# Side-Chain Changes in a Minibinder Designed Against BetI

The starting design was a three-helix minibinder of 80 residues, modelled against the transcriptional regulator BetI from Methanomassiliicoccales. No affinities were measured: every structure and binding outcome described here is a computed prediction.

Target sequence: MPRTIKASPDRANEIIEAARDLFNEKGFENTSVDDIVRKVGVAKGLFYYYFDSKEEIIGILYERLFEEISASITAVMEKKGLTALERFGEVFETNRDITCRSSMLVAYFKKERNQSFHLTMERRAQGLLIDAMEGIIIQGVNEGTFHVDHPRETAIALNALYRGLKHDLPPEPTSEGLMRMFDALRNLSERLLGMDAGSLDIFDKLLPPSIGGTGRPRTARRSSNVRK

Starting binder sequence: MSEEEKKELIERILSFFETMYFLFIDDENDPLYKAFLKAFEERLRKAIPDLSEEEIEEAREELIRRIRERQRRRRRRRRR

Predicted starting complex, target first:
């Protein structure tokens, strides 16, 4: 912010929020500075007082998204009464929000406008996820659910597994190829966490309970009835 | 297989595929989506061989409904 005039922080934020709404409604490329200032009811000169371009606003929106997601992950990690598996499920929900919120911003930066900035922000988000996963793994070891000697390195390995499988997926895989990849993710995750095969129910717990239940798993009875 | 066991297994397969959608696809326009839905149907046929094609189609529509409902809820949380 310039220091010569104490402009209202509300005005800058109003411009950013109007831009966010318009970008979501009609897309970044179809939104002009004129559209933004008209929506707020300010002069075009006031826009350029705060921002060099609408591209600058995308960077600000990404930083705000990162801060909100960081706070959300912190809140999940501070919740009391969750098992390691339940906490894993909640962090996955937060991670999906990160992925969803960055899809617009990622699409913009994939058009080769600022690849370096995108990579930096992606690394920051991965760091938050790895830190959270490490804490959850330590909790699961203490609970007797996970059997892991090196929690941080295991968290790094789990993140790399997911990213590697997703990254190397061909553009039009067969249904069999997708099934192999999905099965591999489950099996390898169970092995990395030192769990019995088929016991990783994190994928089953990503859905919220339909009625405010405790979220406690049913009696841990392993079912091998899925045989062909 | 009892009807209770069948219903439970369908539910587990639904939950698993809903999760895989959001981890790997998260866009109905993604080229992966067709193969993904086919993989879901194939898993049902293999896991529960006596399902009718009508039952498989009902499960497929339920998967699509869950995906869209969850995506709609997520969009509401992000607005402001």

The binder's first helix laid Phe16, Met20, Leu23 and Phe24 against a largely hydrophobic target surface that included Phe92, Tyr162, Phe182, Leu185 and Phe203. Its second helix ran past target Ser175 and Met179, while arginines on the third paired with target Glu93 and Asp97. Each candidate was made from, and compared with, the best design so far, called the template.

## 1. Positions 26 and 35

Mutating aspartate 26 to isoleucine and alanine 35 to threonine was predicted to be advantageous. On the binder's second helix, Ala35 had only grazed the target, whereas the larger threonine packed against target Thr174 and Ser175. Loop position 26 remained peripheral, brushing target Arg96 instead of Cys100. Closer packing at position 35 was a plausible cause, although neither mutation was tested alone. This candidate became the template.

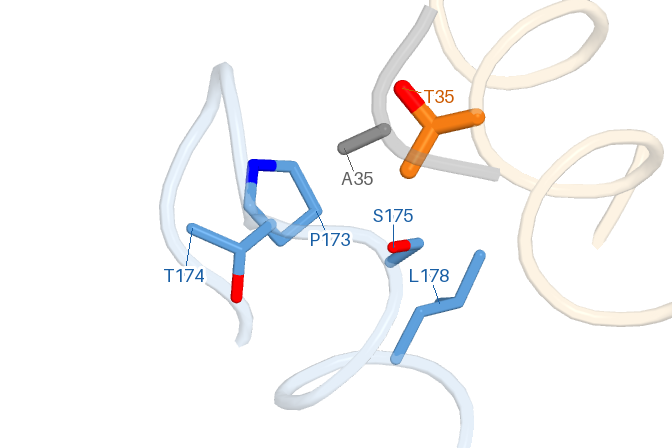
Alanine 35 to threonine beside target Pro173, Thr174, Ser175 and Leu178, with the old side chain gray, the new one orange and target residues blue. Here and below, any dashes link polar atoms that lie close in one sampled model; the description keeps to bonds found in a majority of the models.

## 2. Positions 20 and 43

With methionine 20 to valine and arginine 43 to threonine, the candidate underperformed heavily in silico. Valine kept the first helix's contact with target Phe182 but no longer reached Leu185. On the second helix, threonine gave up the arginine's salt bridge to target Asp183 and its packing on Met179, meeting Ile211 in a shifted pose. Both sites may have needed longer side chains.

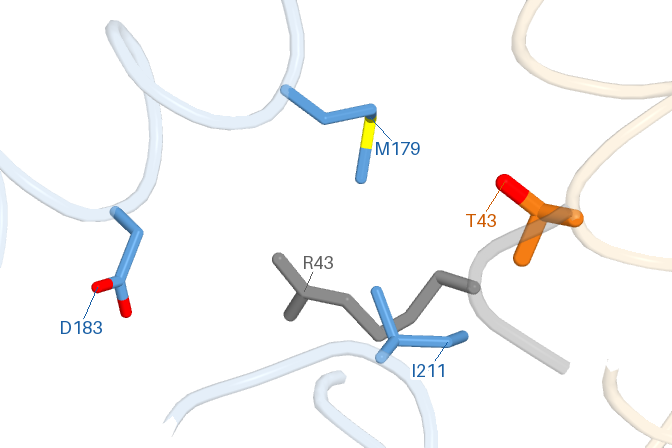
Arginine 43 to threonine, with target Met179, Asp183 and Ile211.

## 3. Positions 23 and 25

Changing leucine 23 to tyrosine and isoleucine 25 to glutamine was predicted to weaken binding sharply. Tyrosine still packed against target Phe92 and Tyr162 and added Leu185, but Leu23's backbone hydrogen bonds to Arg96 and Tyr162 disappeared. The loop glutamine settled against target Arg96. The bulky ring may have displaced the first helix, which also lost contacts with target Phe203 and Asp204.

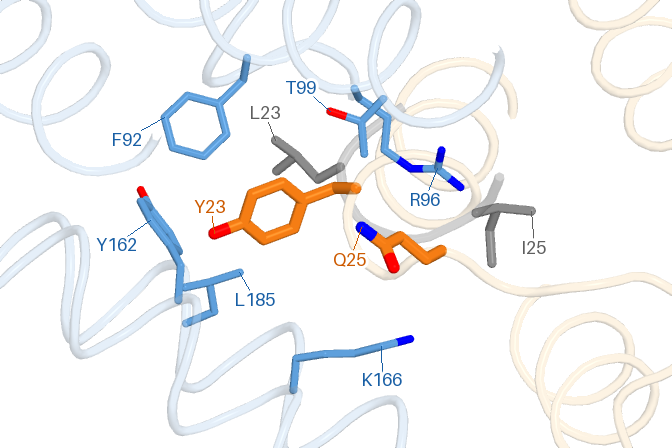
Leucine 23 to tyrosine and isoleucine 25 to glutamine, among target Phe92, Arg96, Tyr162 and Leu185.

## 4. Positions 18, 35, 42 and 70

Glutamate 18 to lysine, threonine 35 to glycine, glutamate 42 to phenylalanine and arginine 70 to asparagine together made binding far less likely, by the model. Lys18 gained packing on target Leu207, and Phe42 exchanged a hydrogen bond to Ser175 for broader packing. However, Gly35 abandoned target Thr174 and Ser175, Asn70 lost the salt bridge to Glu93, and binder Arg43 separated from Asp183. These losses apparently outweighed the new packing.

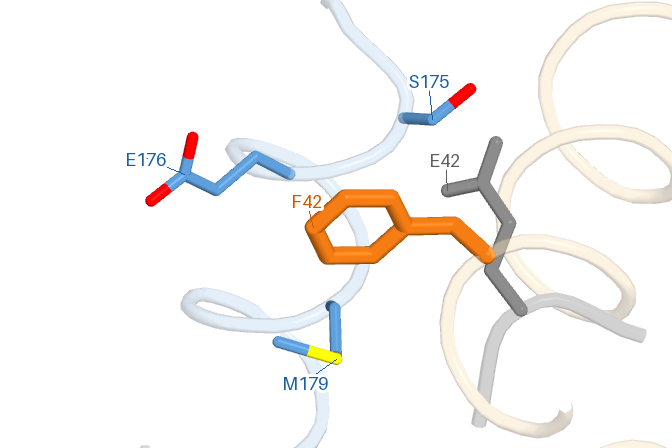
Glutamate 42 to phenylalanine, near target Ser175, Glu176 and Met179.

## 5. Positions 11, 17, 23 and 36

The combination of glutamate 11 to aspartate, phenylalanine 17 to methionine, leucine 23 to proline and phenylalanine 36 to glycine was predicted to be severely damaging. The model could not place this binder reliably, so its contacts were unknown. Glu11 had made no lasting contact, but both phenylalanines had rested on target Phe182, and Leu23 on Phe92 and Tyr162. Proline and glycine also tend to destabilize helices, so the fold itself may have suffered.

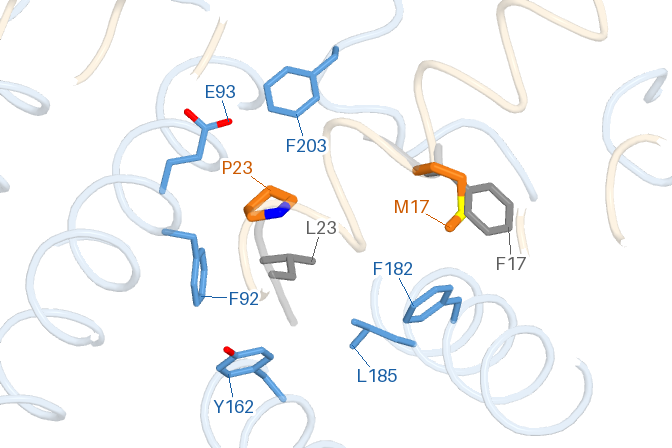
Leucine 23 to proline and phenylalanine 17 to methionine, overlaid on the template's pose near target Phe92, Tyr162 and Phe182.

## 6. Positions 18 and 38

A candidate carrying glutamate 18 to methionine and lysine 38 to glutamate outperformed the template in silico. Met18, on the first helix, lightly touched target Phe203, where the glutamate had lacked a consistent partner. Glu38 largely withdrew from target Ser175. These small changes explained little directly, but the shifted pose brought binder Phe22 onto Phe203, perhaps improving hydrophobic burial. Both mutations were carried forward.

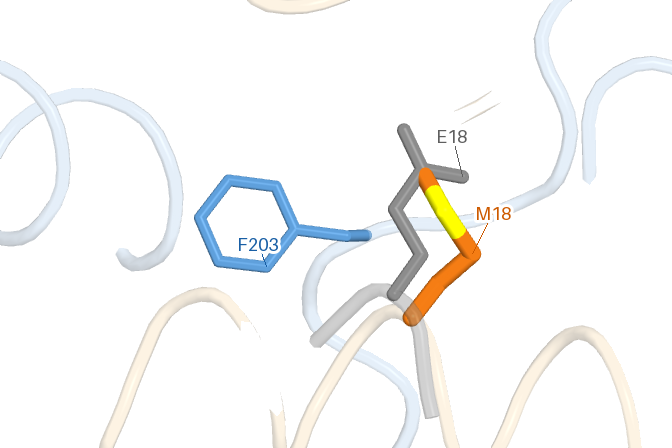
Glutamate 18 to methionine, next to target Phe203.

## 7. Positions 21 and 38

Tyrosine 21 to tryptophan with glutamate 38 to arginine was predicted to be tolerated, without a clear gain. Trp21 packed on target Arg96 and Arg38 on Ser175, both closer than their predecessors. Meanwhile, binder residues 25 and 26 lost their backbone hydrogen bonds to Arg96, so gains and losses may have cancelled. The template was retained.

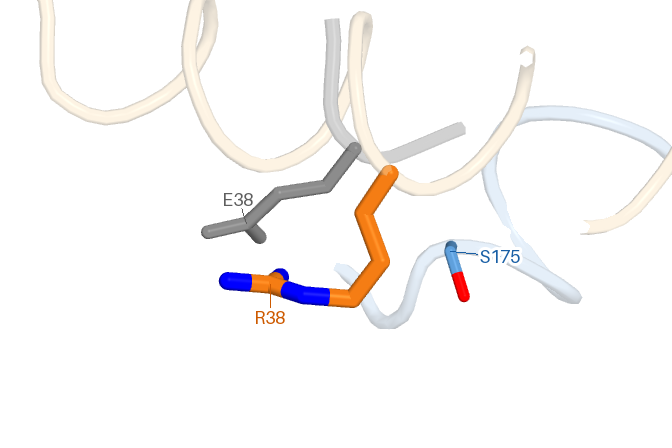
Glutamate 38 to arginine, beside target Ser175.

## 8. Positions 21 and 74

Mutating tyrosine 21 to leucine and arginine 74 to glutamate was predicted to weaken binding. Leu21 formed a backbone hydrogen bond to target Arg96, and Glu74, on the third helix, replaced packing on Glu93 with a salt bridge to Arg96. Attractive as these looked, the accompanying shift separated binder Phe22 from target Phe203 and broke binder Leu23's hydrogen bond to Tyr162, which may have mattered more.

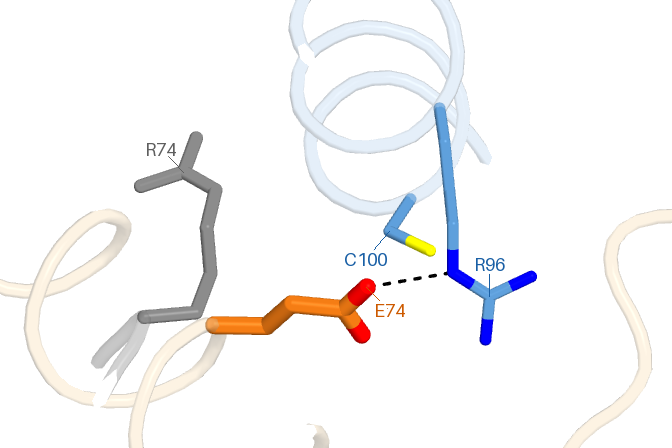
Arginine 74 to glutamate, with the old binder overlaid on the new pose beside target Arg96 and Cys100.

## 9. Positions 15 and 22

Serine 15 to asparagine and phenylalanine 22 to isoleucine produced a candidate that underperformed in silico. Asn15 traded a hydrogen bond to target Asp201 for packing on Leu207. Phe22 had spanned target Glu93 and Phe203 while its backbone bonded to Arg96; isoleucine packed only on Gly89. Neighboring binder residues 23 and 24 also lost contacts with Tyr162, suggesting that the ring had helped seat the first helix.

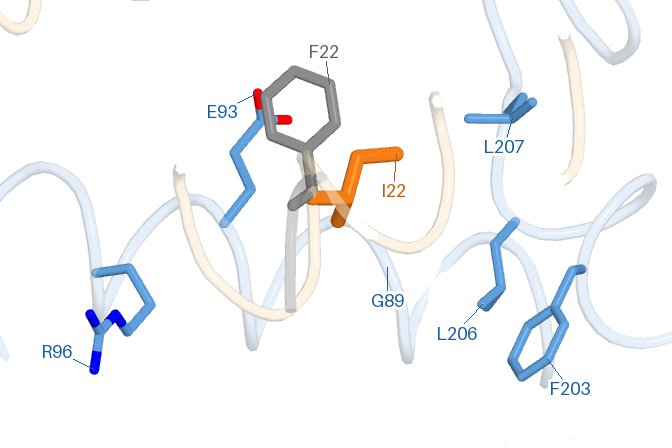
Phenylalanine 22 to isoleucine, among target Gly89, Glu93, Arg96 and Phe203.

## 10. Positions 20, 66, 77 and 78

The model judged binding much less likely after methionine 20 to serine, arginine 66 to lysine, arginine 77 to tryptophan and arginine 78 to phenylalanine. Serine, like valine earlier, failed to reach target Leu185, and position 66 stayed marginal. On the third helix, salt bridges to target Glu90 and Asp97 gave way to aromatic contacts near Leu105. The shifted binder again lost contacts with Tyr162, but no single mutation could be blamed.

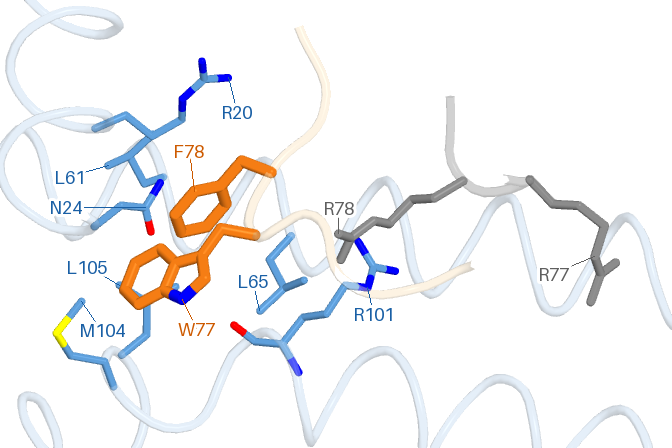
Arginine 77 to tryptophan and arginine 78 to phenylalanine, with the old binder overlaid on the new pose near target Asn24, Arg101 and Leu105.

## 11. Positions 21, 25, 66 and 74

Tyrosine 21 to glutamine, isoleucine 25 to glutamine, arginine 66 to aspartate and arginine 74 to histidine were jointly predicted to be damaging. Asp66 gained a salt bridge to target Lys205, His74 hydrogen-bonded to Glu93 and Asp97, and Gln21 remained marginal. Yet Gln25 merely packed on target Arg96, which lost its backbone bonds from binder residues 22, 25 and 26. The new polar contacts apparently could not compensate for this and for binder Phe24 leaving Tyr162.

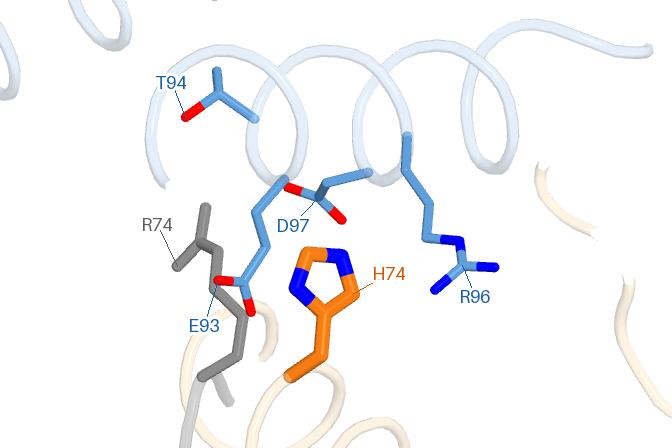
Arginine 74 to histidine, beside target Glu93, Thr94, Arg96 and Asp97.

## 12. Positions 26 and 38

Reverting isoleucine 26 to aspartate and glutamate 38 to lysine left predicted binding about the same. Asp26 formed a salt bridge to target Arg96 in place of a backbone bond and packing on Cys100, while Lys38 returned to Ser175. This hinted that the earlier gains owed more to Thr35 and Met18, though it did not isolate them. The template stood.

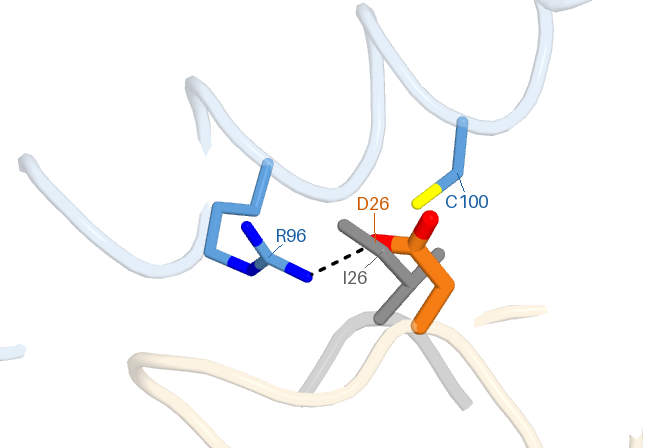
Isoleucine 26 to aspartate, near target Arg96 and Cys100.

## 13. Positions 35 and 62

With threonine 35 to valine and glutamate 62 to methionine, the candidate performed on a par with the template in silico and was not adopted. Valine, similar in shape to threonine, kept target Thr174 and Ser175 and exchanged Leu178 for Pro173. Position 62, on the third helix, had no persistent contact in either form. Shape therefore seemed more important than a hydroxyl at position 35.

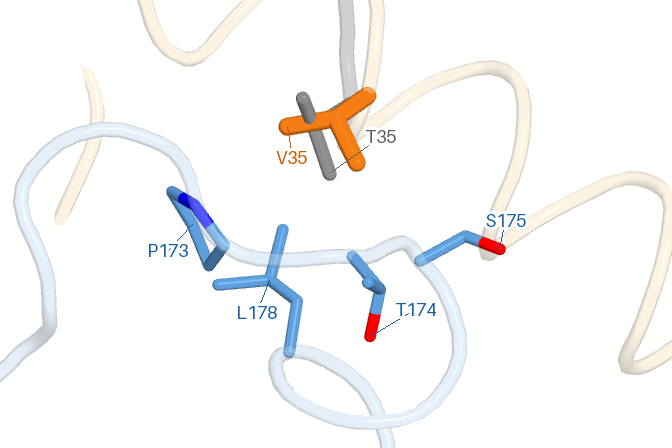
Threonine 35 to valine, against target Pro173, Thr174, Ser175 and Leu178.

## 14. Positions 15 and 38

Serine 15 to asparagine, now paired with glutamate 38 to arginine, was predicted to be neutral, leaving the template in place. Asn15 lost the hydrogen bond to target Asp201 and only skimmed Phe203 and Asp204, while Arg38 again packed on Ser175. Tolerance of asparagine here pointed to Ile22 as the likelier liability in candidate 9.

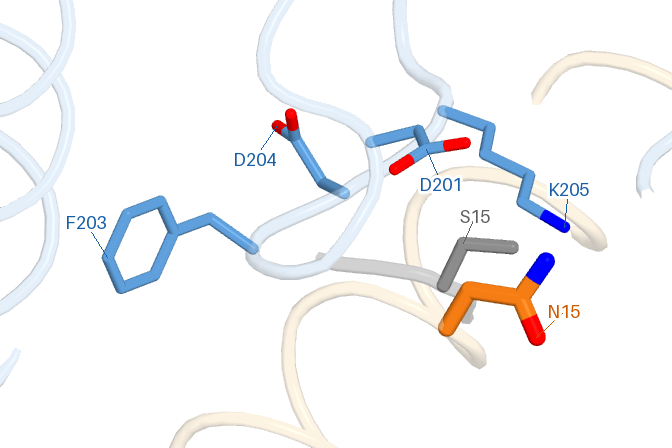
Serine 15 to asparagine, near target Asp201, Phe203, Asp204 and Lys205.

## 15. Positions 22 and 43

By the model, phenylalanine 22 to tyrosine with arginine 43 to threonine was less likely to bind. Tyr22 kept the backbone bond to target Arg96 but packed on that residue instead of Glu93 and Phe203, perhaps because its hydroxyl suited the original site poorly. Thr43 once more forfeited the salt bridge to target Asp183. Either change could have been responsible.

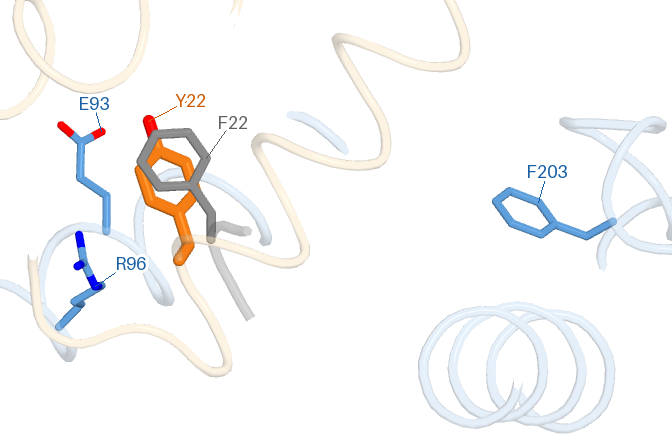
Phenylalanine 22 to tyrosine, with target Glu93, Arg96 and Phe203.

## 16. Positions 16 and 24

Phenylalanine 16 to tryptophan and phenylalanine 24 to leucine, both on the first helix, were predicted to weaken binding. Trp16 retained target Arg186 but left Phe182. Leu24 kept target Met181 and Phe182 while losing Tyr162, Lys166 and Leu185. Tryptophan may have been too large for its site and leucine too small for its own.

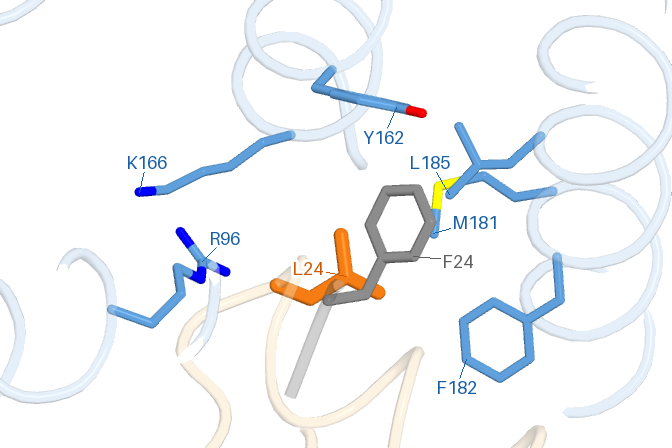
Phenylalanine 24 to leucine, among target Tyr162, Lys166, Met181, Phe182 and Leu185.

## 17. Positions 36 and 78

Phenylalanine 36 to tyrosine and arginine 78 to lysine made no appreciable difference in silico, and neither was kept. Tyr36 preserved the second helix's packing on target Phe182. Lys78 lost the salt bridge to target Asp97 while remaining near the like-charged Arg101, suggesting that this bridge had contributed little.

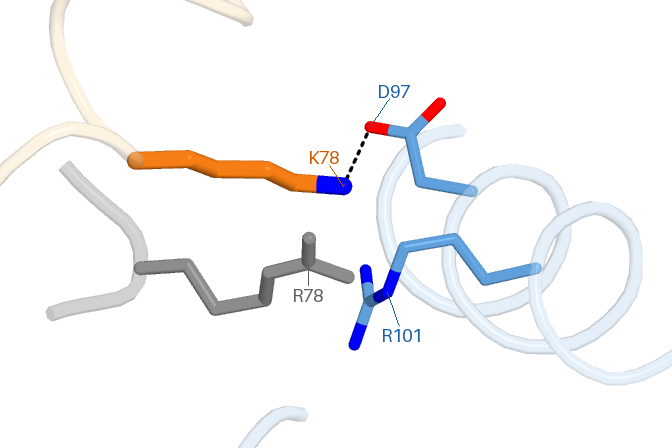
Arginine 78 to lysine, near target Asp97 and Arg101.

## 18. Positions 16, 25, 70 and 78

Phenylalanine 16 to tyrosine, isoleucine 25 to alanine, arginine 70 to tyrosine and arginine 78 to phenylalanine were together predicted to strengthen binding. Tyr16 kept target Phe182 and Arg186 and added hydrogen bonds, including one to Asp183. Tyr70 replaced the salt bridge to target Glu93 with a hydrogen bond and packed on Phe203, Leu207 and Ile211. Ala25 traded its backbone bond to Arg96 for packing. Phe78, also present in the much poorer candidate 10, here lay on target Glu93 and Asp97, away from Arg101. The tyrosines plausibly helped by combining packing with polar contacts, but credit could not be divided. All four mutations were kept.

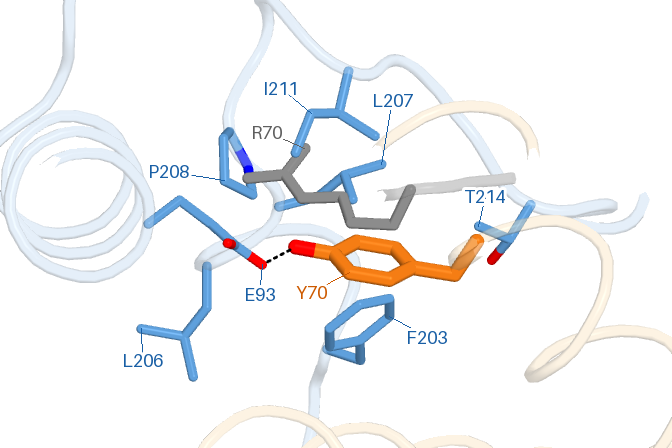
Arginine 70 to tyrosine, among target Glu93, Phe203, Leu207 and Ile211.

## The resulting design

Candidate 18 was the best overall, far outperforming the starting design in silico with a confidently modelled interface. It carried Tyr16, Met18, Ala25, Ile26, Thr35, Glu38, Tyr70 and Phe78.

Final binder sequence: MSEEEKKELIERILSYFMTMYFLFAIDENDPLYKTFLEAFEERLRKAIPDLSEEEIEEAREELIRRIREYQRRRRRRFRR

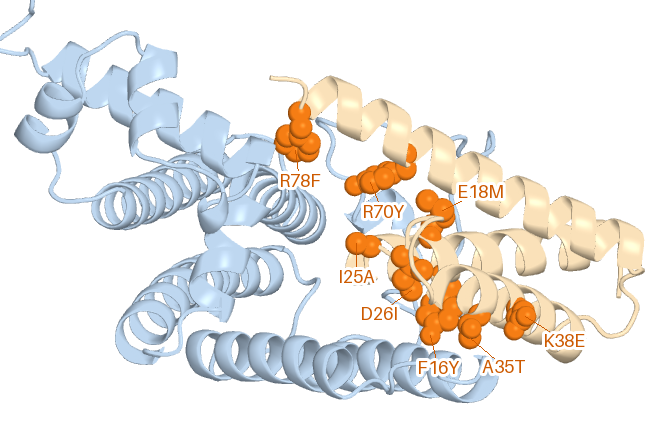
The final complex, with the target pale blue, the binder pale orange and side chains differing from the start as orange spheres.

## What the predictions favored

The predictions favored a hydrophobic first helix: phenylalanine at binder position 22 against target Phe203, leucine at 23 beside Phe92 and Tyr162, phenylalanine at 24 between Tyr162 and Phe182, and methionine at 18 and 20. On the second helix, they favored a small branched residue at 35, an aromatic at 36 and arginine at 43 for target Asp183. Tyrosines at 16 and 70 appeared to suit sites where hydrophobic surface adjoined an acidic residue. Positions 26 and 38 accepted varied chemistry.

Because mutations came in groups, these preferences remained inferences. The predictions argued against shortening residues 20, 24 or 43, replacing Phe22 or Leu23, putting proline or glycine into the contacting helices, and gaining peripheral salt bridges at the cost of the first helix's hold on target Tyr162.